# Fitting a helical minibinder to the strands and loops of DNA primase

A protein surface that mixes charged and nonpolar groups poses a chemical problem: a binder must cover the nonpolar parts without taking water from charges it cannot pair. The site considered here, on DNA primase from Alphaproteobacteria, was such a surface, with acidic, basic and aromatic side chains spread over short strands and their connecting loops. All structures and binding outcomes below were computed, and none was measured in an experiment.

Target sequence: MANAPARPNFSLINRAAVARLPDVLARLLPGGCPIGNEWHVGSLRGDTGDSLRVRLRGERAGAWCDFATGDKGGDPISLAAAVAGISQDEAARRLARMLGMEDAAHG

Starting binder, 82 residues: MTKKERFNIATLGQFFFIGVINVTDPEELLEFAKRLEEKEGVDPLEALEVYLELAEEFGIKTEMYKQIKKLYEYLKREVEKQ

In the starting model, binder helix 1 lay across the target strands bearing Arg53, Arg55 and Cys65. Helix 2 met the target loop containing Glu59 and Arg60, helix 3 lay against target Phe67, and helix 4 reached target Gly70 and Lys72. Each step introduced one or two replacements into the best design so far, called the baseline, and was judged against it.

## The Asp50 and Arg60 loops of the target

Step 1 introduced F7L/K39E. Binder Phe7, in helix 1, had rested on target Arg53 and Phe67, while Lys39, in helix 2, had no lasting partner. When the pair entered the starting design, predicted binding improved, and this variant became the baseline. Leu7 kept both contacts and added target Asp50, which also formed a salt bridge with binder Lys4. Glu39 paired with target Arg60 despite the like charge of nearby Glu59, and binder Phe58 lost contact with target Phe67. The new charge pairs may explain the gain, although neither replacement was tested alone.

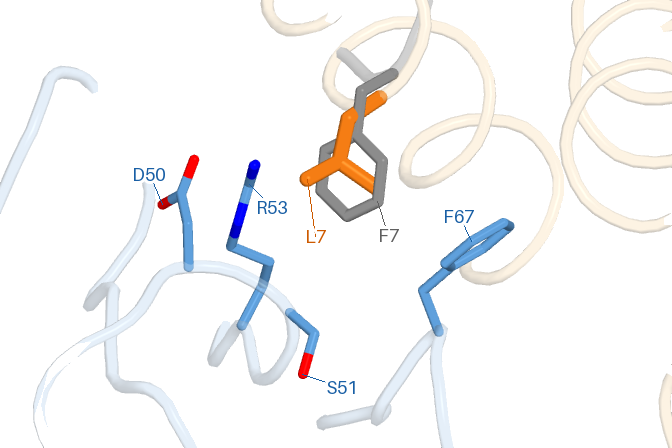
F7L beside target Asp50, Ser51, Arg53 and Phe67, with the old side chain in gray, the new one in orange and target residues in blue. Only one of the repeated predictions is pictured each time, with dashes for its possible hydrogen bonds; the text follows the consensus of the predictions, so the two can differ.

Step 2, L7F/Y74R, restored phenylalanine where Leu7 touched target Asp50, Arg53 and Phe67, and replaced a helix 4 tyrosine that lacked steady target contact. With both in place, the binder was predicted to fall far below the baseline. No reliable bound arrangement emerged. Since the starting interface had accommodated Phe7, Arg74 may have disturbed the binder's fold, but the effects were not separated.

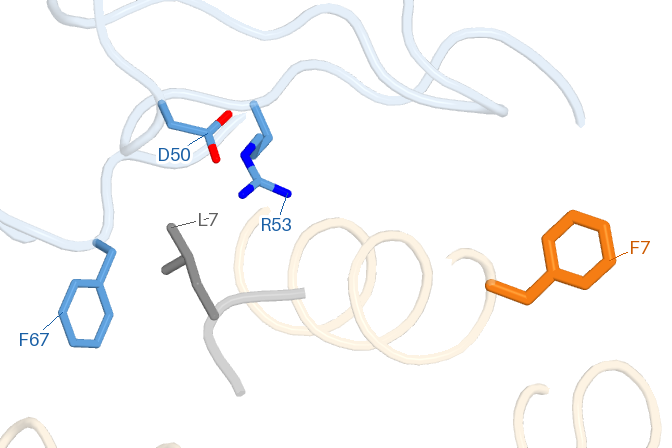
L7F superimposed on the baseline pose, with target Asp50, Arg53 and Phe67.

Step 3 was L12P/R35D. Binder Leu12 had grazed target Glu38 and Arg55, and binder Arg35 had formed a salt bridge with target Glu59. The change seemed to hurt modelled binding severely, leaving the binder's position uncertain. Proline lacks the backbone hydrogen that a helix uses for bonding, and aspartate would set one acid against another, so either could have been responsible.

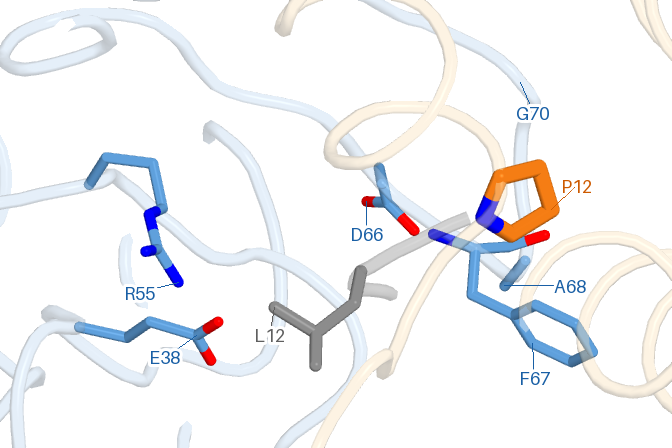
L12P overlaid on the baseline pose, with target Glu38, Arg55, Asp66, Phe67, Ala68 and Gly70.

## The target segment from Ala63 to Lys72

Step 4, Q14W/A55V, enlarged two binder residues that touched target Phe67, of which Gln14 also touched target Cys65. With these replacements, predicted binding weakened greatly, and the complex could not be modelled with confidence. The space around the target's ring may have been too tight for an indole or a branched side chain.

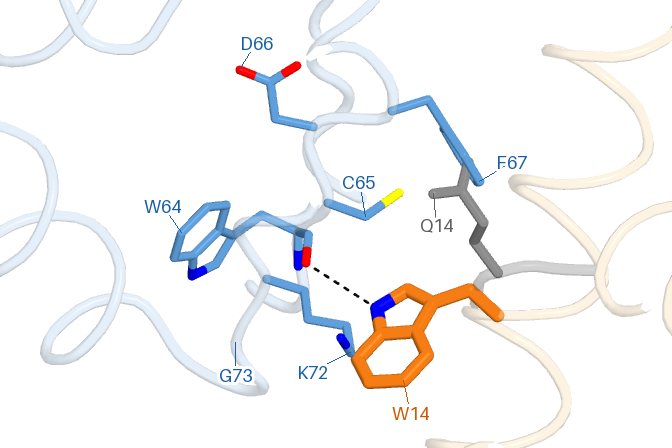
Q14W with target Trp64, Cys65, Asp66, Phe67, Lys72 and Gly73.

Step 5, Y51A, removed a helix 3 ring that had leaned on target Phe67. This replacement was expected to lower affinity sharply, and it gave no dependable pose. Because it came alone, the loss could be assigned to position 51. A methyl group probably could not fill the space that tyrosine had occupied beside the target's ring.

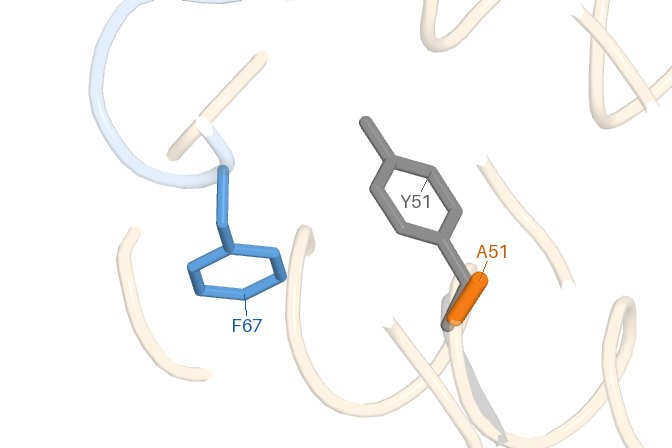
Y51A placed on the baseline pose, beside target Phe67.

Step 6, M64Y, replaced the helix 4 methionine lying against target Gly70 and Lys72. The computed verdict was strongly detrimental. Tyr64 kept both contacts and binder Phe58 regained target Phe67, but binder Lys4 lost its salt bridge to target Asp50, and binder Thr62 left target Gly70. A rigid ring in place of a flexible chain may have shifted the whole binder, at a cost to contacts elsewhere.

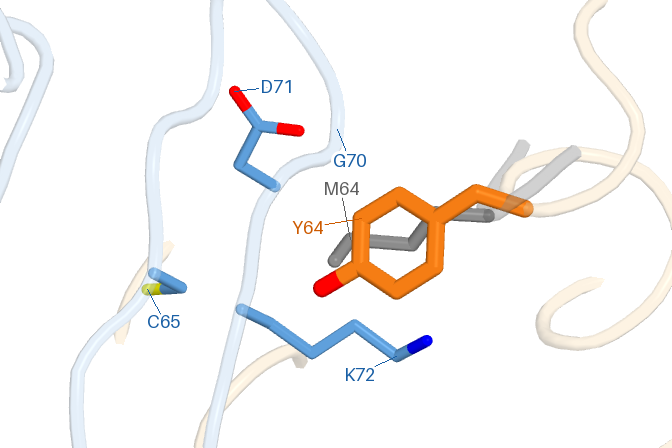
M64Y with target Cys65, Gly70, Asp71 and Lys72.

Step 7 introduced F15L/R35A. Binder Phe15 had covered target Arg53, Val54, Arg55, Ala63, Trp64 and Cys65 and made a backbone hydrogen bond with Arg60, while binder Arg35 had paired with target Glu59. When both were replaced, predicted binding was greatly weakened and no convincing complex remained. Leucine lacks a flat face to spread over strands, and alanine cannot form a salt bridge; either loss may have mattered.

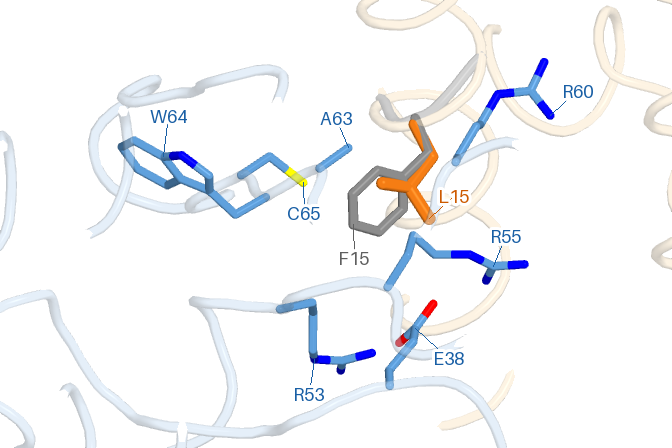
F15L superimposed on the baseline pose, with target Glu38, Arg53, Arg55, Arg60, Ala63, Trp64 and Cys65.

Step 8, F58N, changed a helix 3 phenylalanine that had no persistent target contact in the baseline. With asparagine in place, the binder roughly matched the baseline in predicted binding, and the replacement was not retained. Asn58 only brushed target Phe67, suggesting a peripheral position where a ring was dispensable.

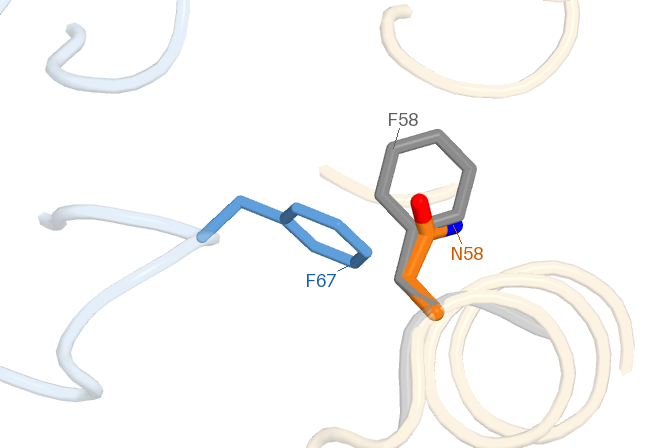
F58N beside target Phe67.

Step 9, L7S/F15Y, placed hydroxyl groups at two helix 1 positions. Leu7 had touched target Asp50, Arg53 and Phe67, and Phe15 had spanned the target strands. The change appeared to hurt predicted binding badly, and the binder found no well-defined position. Serine would give up nonpolar surface, while the tyrosine hydroxyl might have been crowded or buried without a partner.

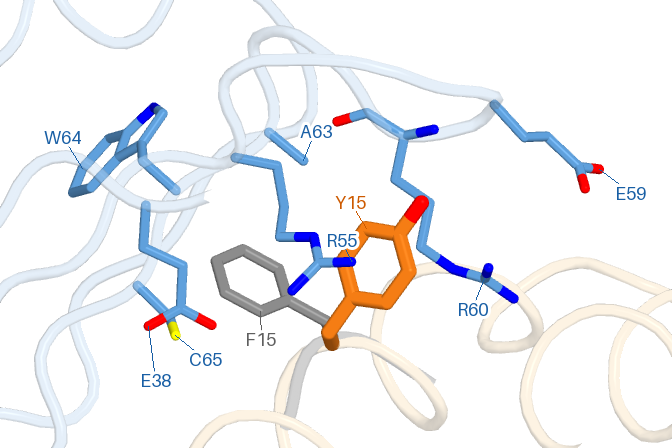
F15Y overlaid on the baseline pose, with target Glu38, Arg55, Glu59, Arg60, Ala63, Trp64 and Cys65.

## Target Arg53, Arg55 and the neighboring surface

Step 10 was E40D/A55R. Binder Glu40 had formed a salt bridge with target Arg55, and binder Ala55 had sat against target Phe67. With this pair, computed binding weakened drastically, leaving no trustworthy pose. Aspartate preserves charge but shortens reach, and arginine may have been too large and polar for the alanine's place.

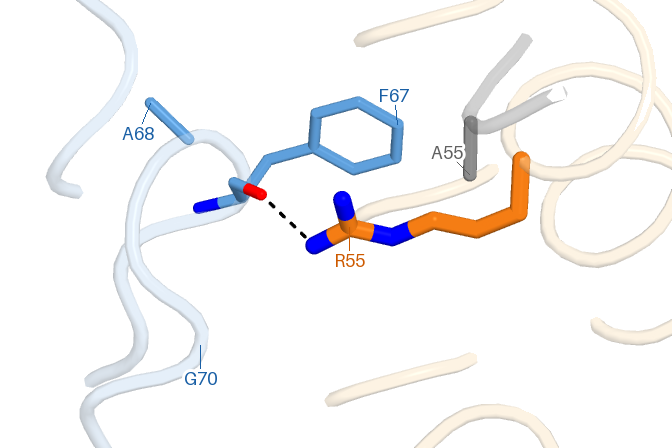
A55R with target Phe67, Ala68 and Gly70.

Step 11, T11D, put an acid where binder Thr11 had pressed against target Arg53. The replacement was expected to lower affinity greatly. No reliable complex was obtained, although opposite charges might have seemed a natural match. A salt bridge needs suitable geometry to repay the cost of shedding water, and aspartate may have lacked that geometry while also sacrificing threonine's methyl group.

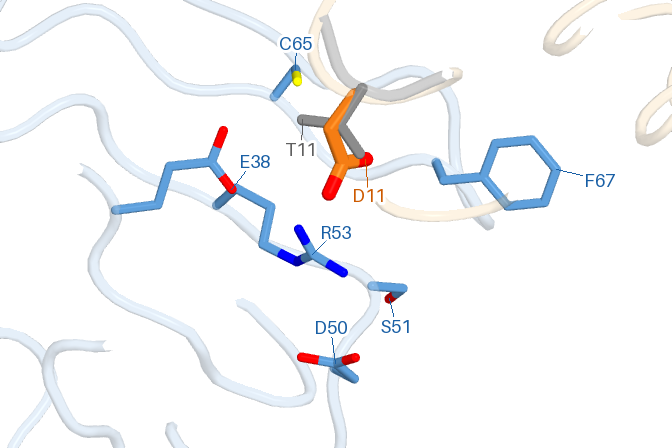
T11D placed on the baseline pose, with target Glu38, Asp50, Ser51, Arg53, Cys65 and Phe67.

Step 12 introduced L7W/Q14I. Binder Leu7 had fitted among target Asp50, Arg53 and Phe67, and binder Gln14 against target Cys65 and Phe67. With both replacements in place, the binder was predicted to underperform the baseline by a wide margin, and its placement was unresolved. The added nonpolar surface may have had an unsuitable shape, through either tryptophan's bulk or isoleucine's branching.

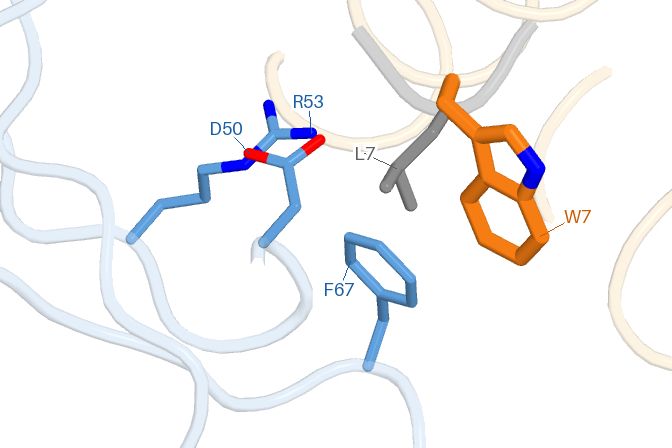
L7W with target Asp50, Arg53 and Phe67.

Step 13, I18V/T62E, altered binder Ile18, which touched target Lys72, and the binder's loop residue Thr62, which touched target Gly70. When these were introduced, modelled binding was much weakened, with no secure pose. Valine might have fallen short of the lysine's hydrocarbon chain, or glutamate might have fitted poorly against the target backbone.

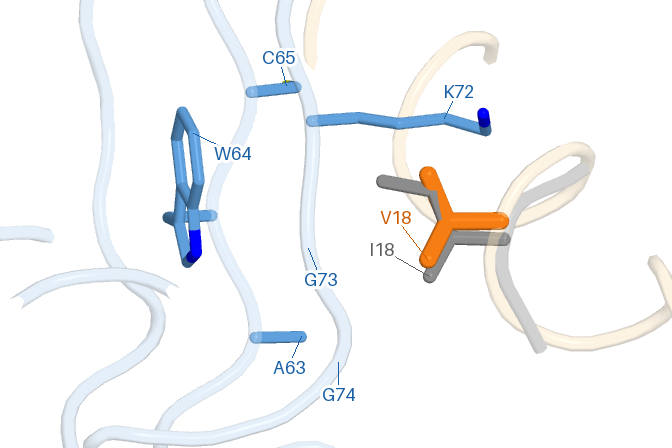
I18V superimposed on the baseline pose, with target Ala63, Trp64, Cys65, Lys72, Gly73 and Gly74.

Step 14, K4Y/L7D, changed two binder neighbors of target Asp50: Lys4 had supplied a salt bridge and Leu7 a nonpolar contact. With the pair in place, predicted binding fell far short of the baseline, and no credible arrangement appeared. Removing a positive charge and adding a negative one plausibly turned attraction to the target aspartate into repulsion.

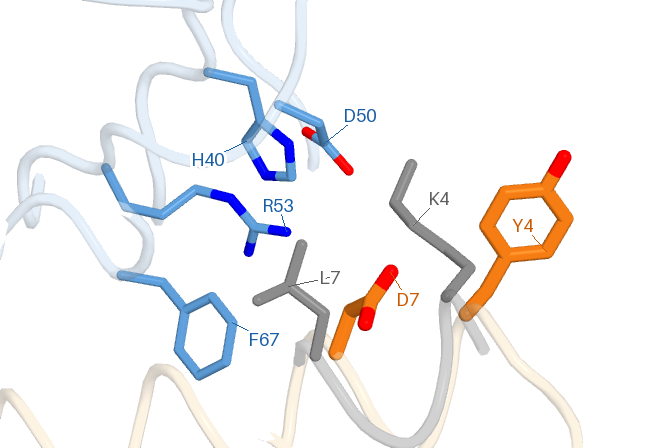
K4Y/L7D overlaid on the baseline pose, with target His40, Asp50, Arg53 and Phe67.

## The Phe67 and Arg60 loops of the target

Step 15 was Q14F/E39R. Binder Gln14 had lain on target Cys65 and Phe67, and binder Glu39 had paired with target Arg60 close to Glu59. The change seemed to hurt computed binding greatly, and the pose became uncertain. Arginine might have suited target Glu59 but would repel Arg60, while phenylalanine may have overfilled the glutamine's space.

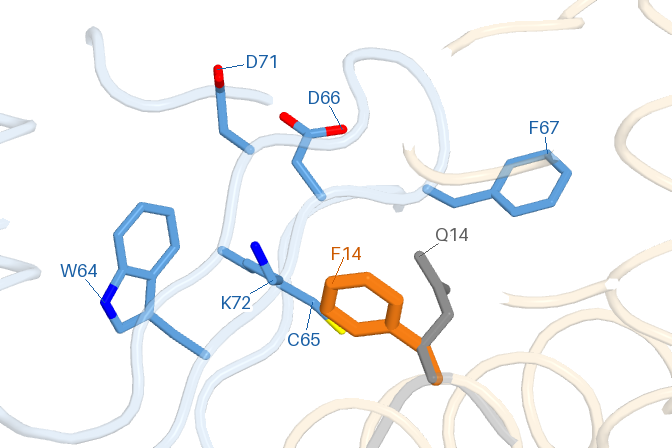
Q14F placed on the baseline pose, with target Trp64, Cys65, Asp66, Phe67, Asp71 and Lys72.

Step 16, A55G/M64Q, replaced the binder alanine touching target Phe67 and the methionine touching target Gly70 and Lys72. With these replacements, predicted binding weakened. Gly55 scarcely reached the target's ring, and Gln64 hydrogen-bonded to the backbone of target Gly70 but lost Lys72. As in step 6, binder Lys4 and Thr62 lost their partners. The new hydrogen bond apparently did not repay the lost contacts, and glycine may also have loosened helix 3.

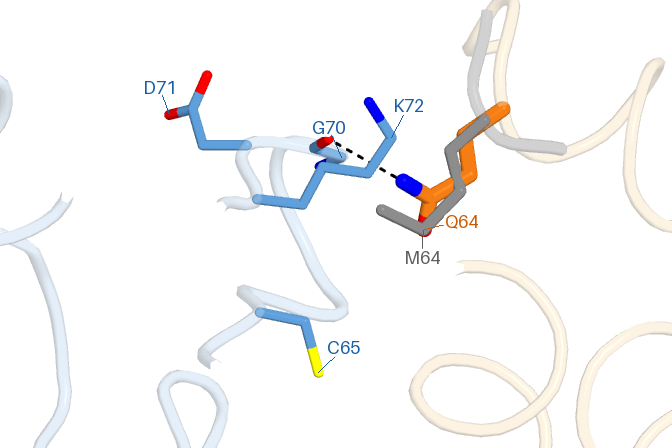
M64Q with target Cys65, Gly70, Asp71 and Lys72.

Step 17 introduced I21L/L54F. Ile21, in a binder loop, had made glancing contact with target Lys72, and Leu54, in helix 3, had rested on target Phe67. The pair was expected to lower affinity steeply and yielded no dependable complex. Crowding beside the target's ring was a plausible cause, although an effect on the binder loop could not be excluded.

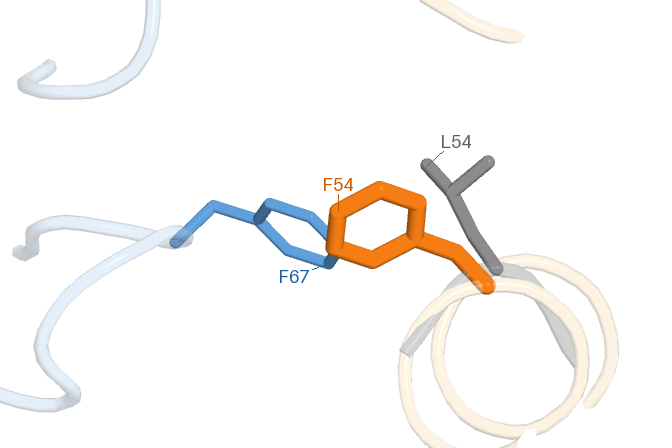
L54F superimposed on the baseline pose, beside target Phe67.

Step 18, L36F, enlarged a helix 2 leucine that had only just reached target Arg60. The computed verdict was beneficial, and the variant became the baseline. Phe36 lay against that arginine, which gained a salt bridge with binder Glu40. Binder Phe58 returned to target Phe67, while binder Phe15 lost target Val54. Aromatic faces associate favorably with arginine, and the ring may have steadied this one near the binder's glutamates.

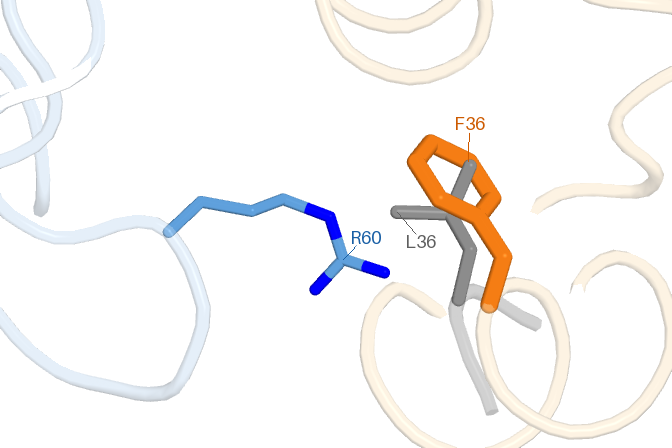
L36F beside target Arg60.

## The interface as a whole

The best design carried F7L/L36F/K39E and ranked far above the starting binder in predicted binding.

Its sequence: MTKKERLNIATLGQFFFIGVINVTDPEELLEFAKRFEEEEGVDPLEALEVYLELAEEFGIKTEMYKQIKKLYEYLKREVEKQ

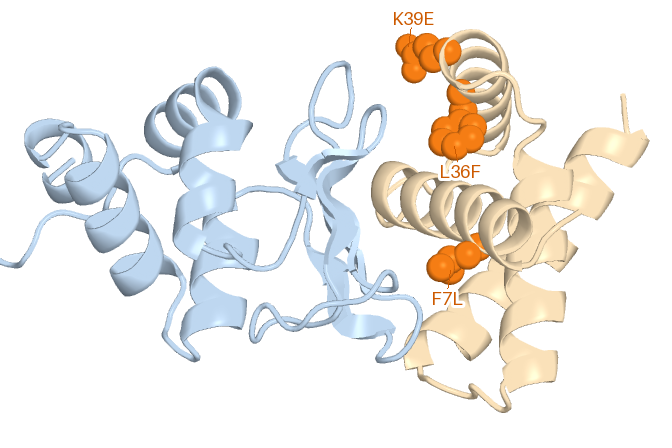
The whole final complex, with the target in pale blue, the binder in pale orange and the side chains that differ from the start as orange spheres.

The predictions favored a closely fitted, largely nonpolar enclosure for target Phe67, built from binder Leu7, Gln14, Tyr51, Leu54, Ala55 and Ile60. The large side chain at position 51 had direct support, whereas position 58 tolerated asparagine. Over the target strands, the preferred binder kept a small neutral Thr11, an aromatic Phe15 and a hydrogen bond from Asn8 to target Arg53. Binder Phe17, Ile18 and a flexible Met64 covered target Lys72.

Around this center, the models favored complementary charges: binder Lys4 for target Asp50, binder Arg35 for target Glu59, and binder Glu40 for target Arg55. Target Arg60 was best served by a ring at binder position 36, accompanied by glutamates at 39 and 40.

Single replacements argued against aspartate at binder position 11, alanine at 51 and tyrosine at 64. Paired replacements gave less specific warnings against extra bulk around target Phe67, proline in helix 1, changes to Phe15 and broken salt bridges. Overall, the predictions favored preserving the snug center while adding aromatic contact and charge pairs at its edges.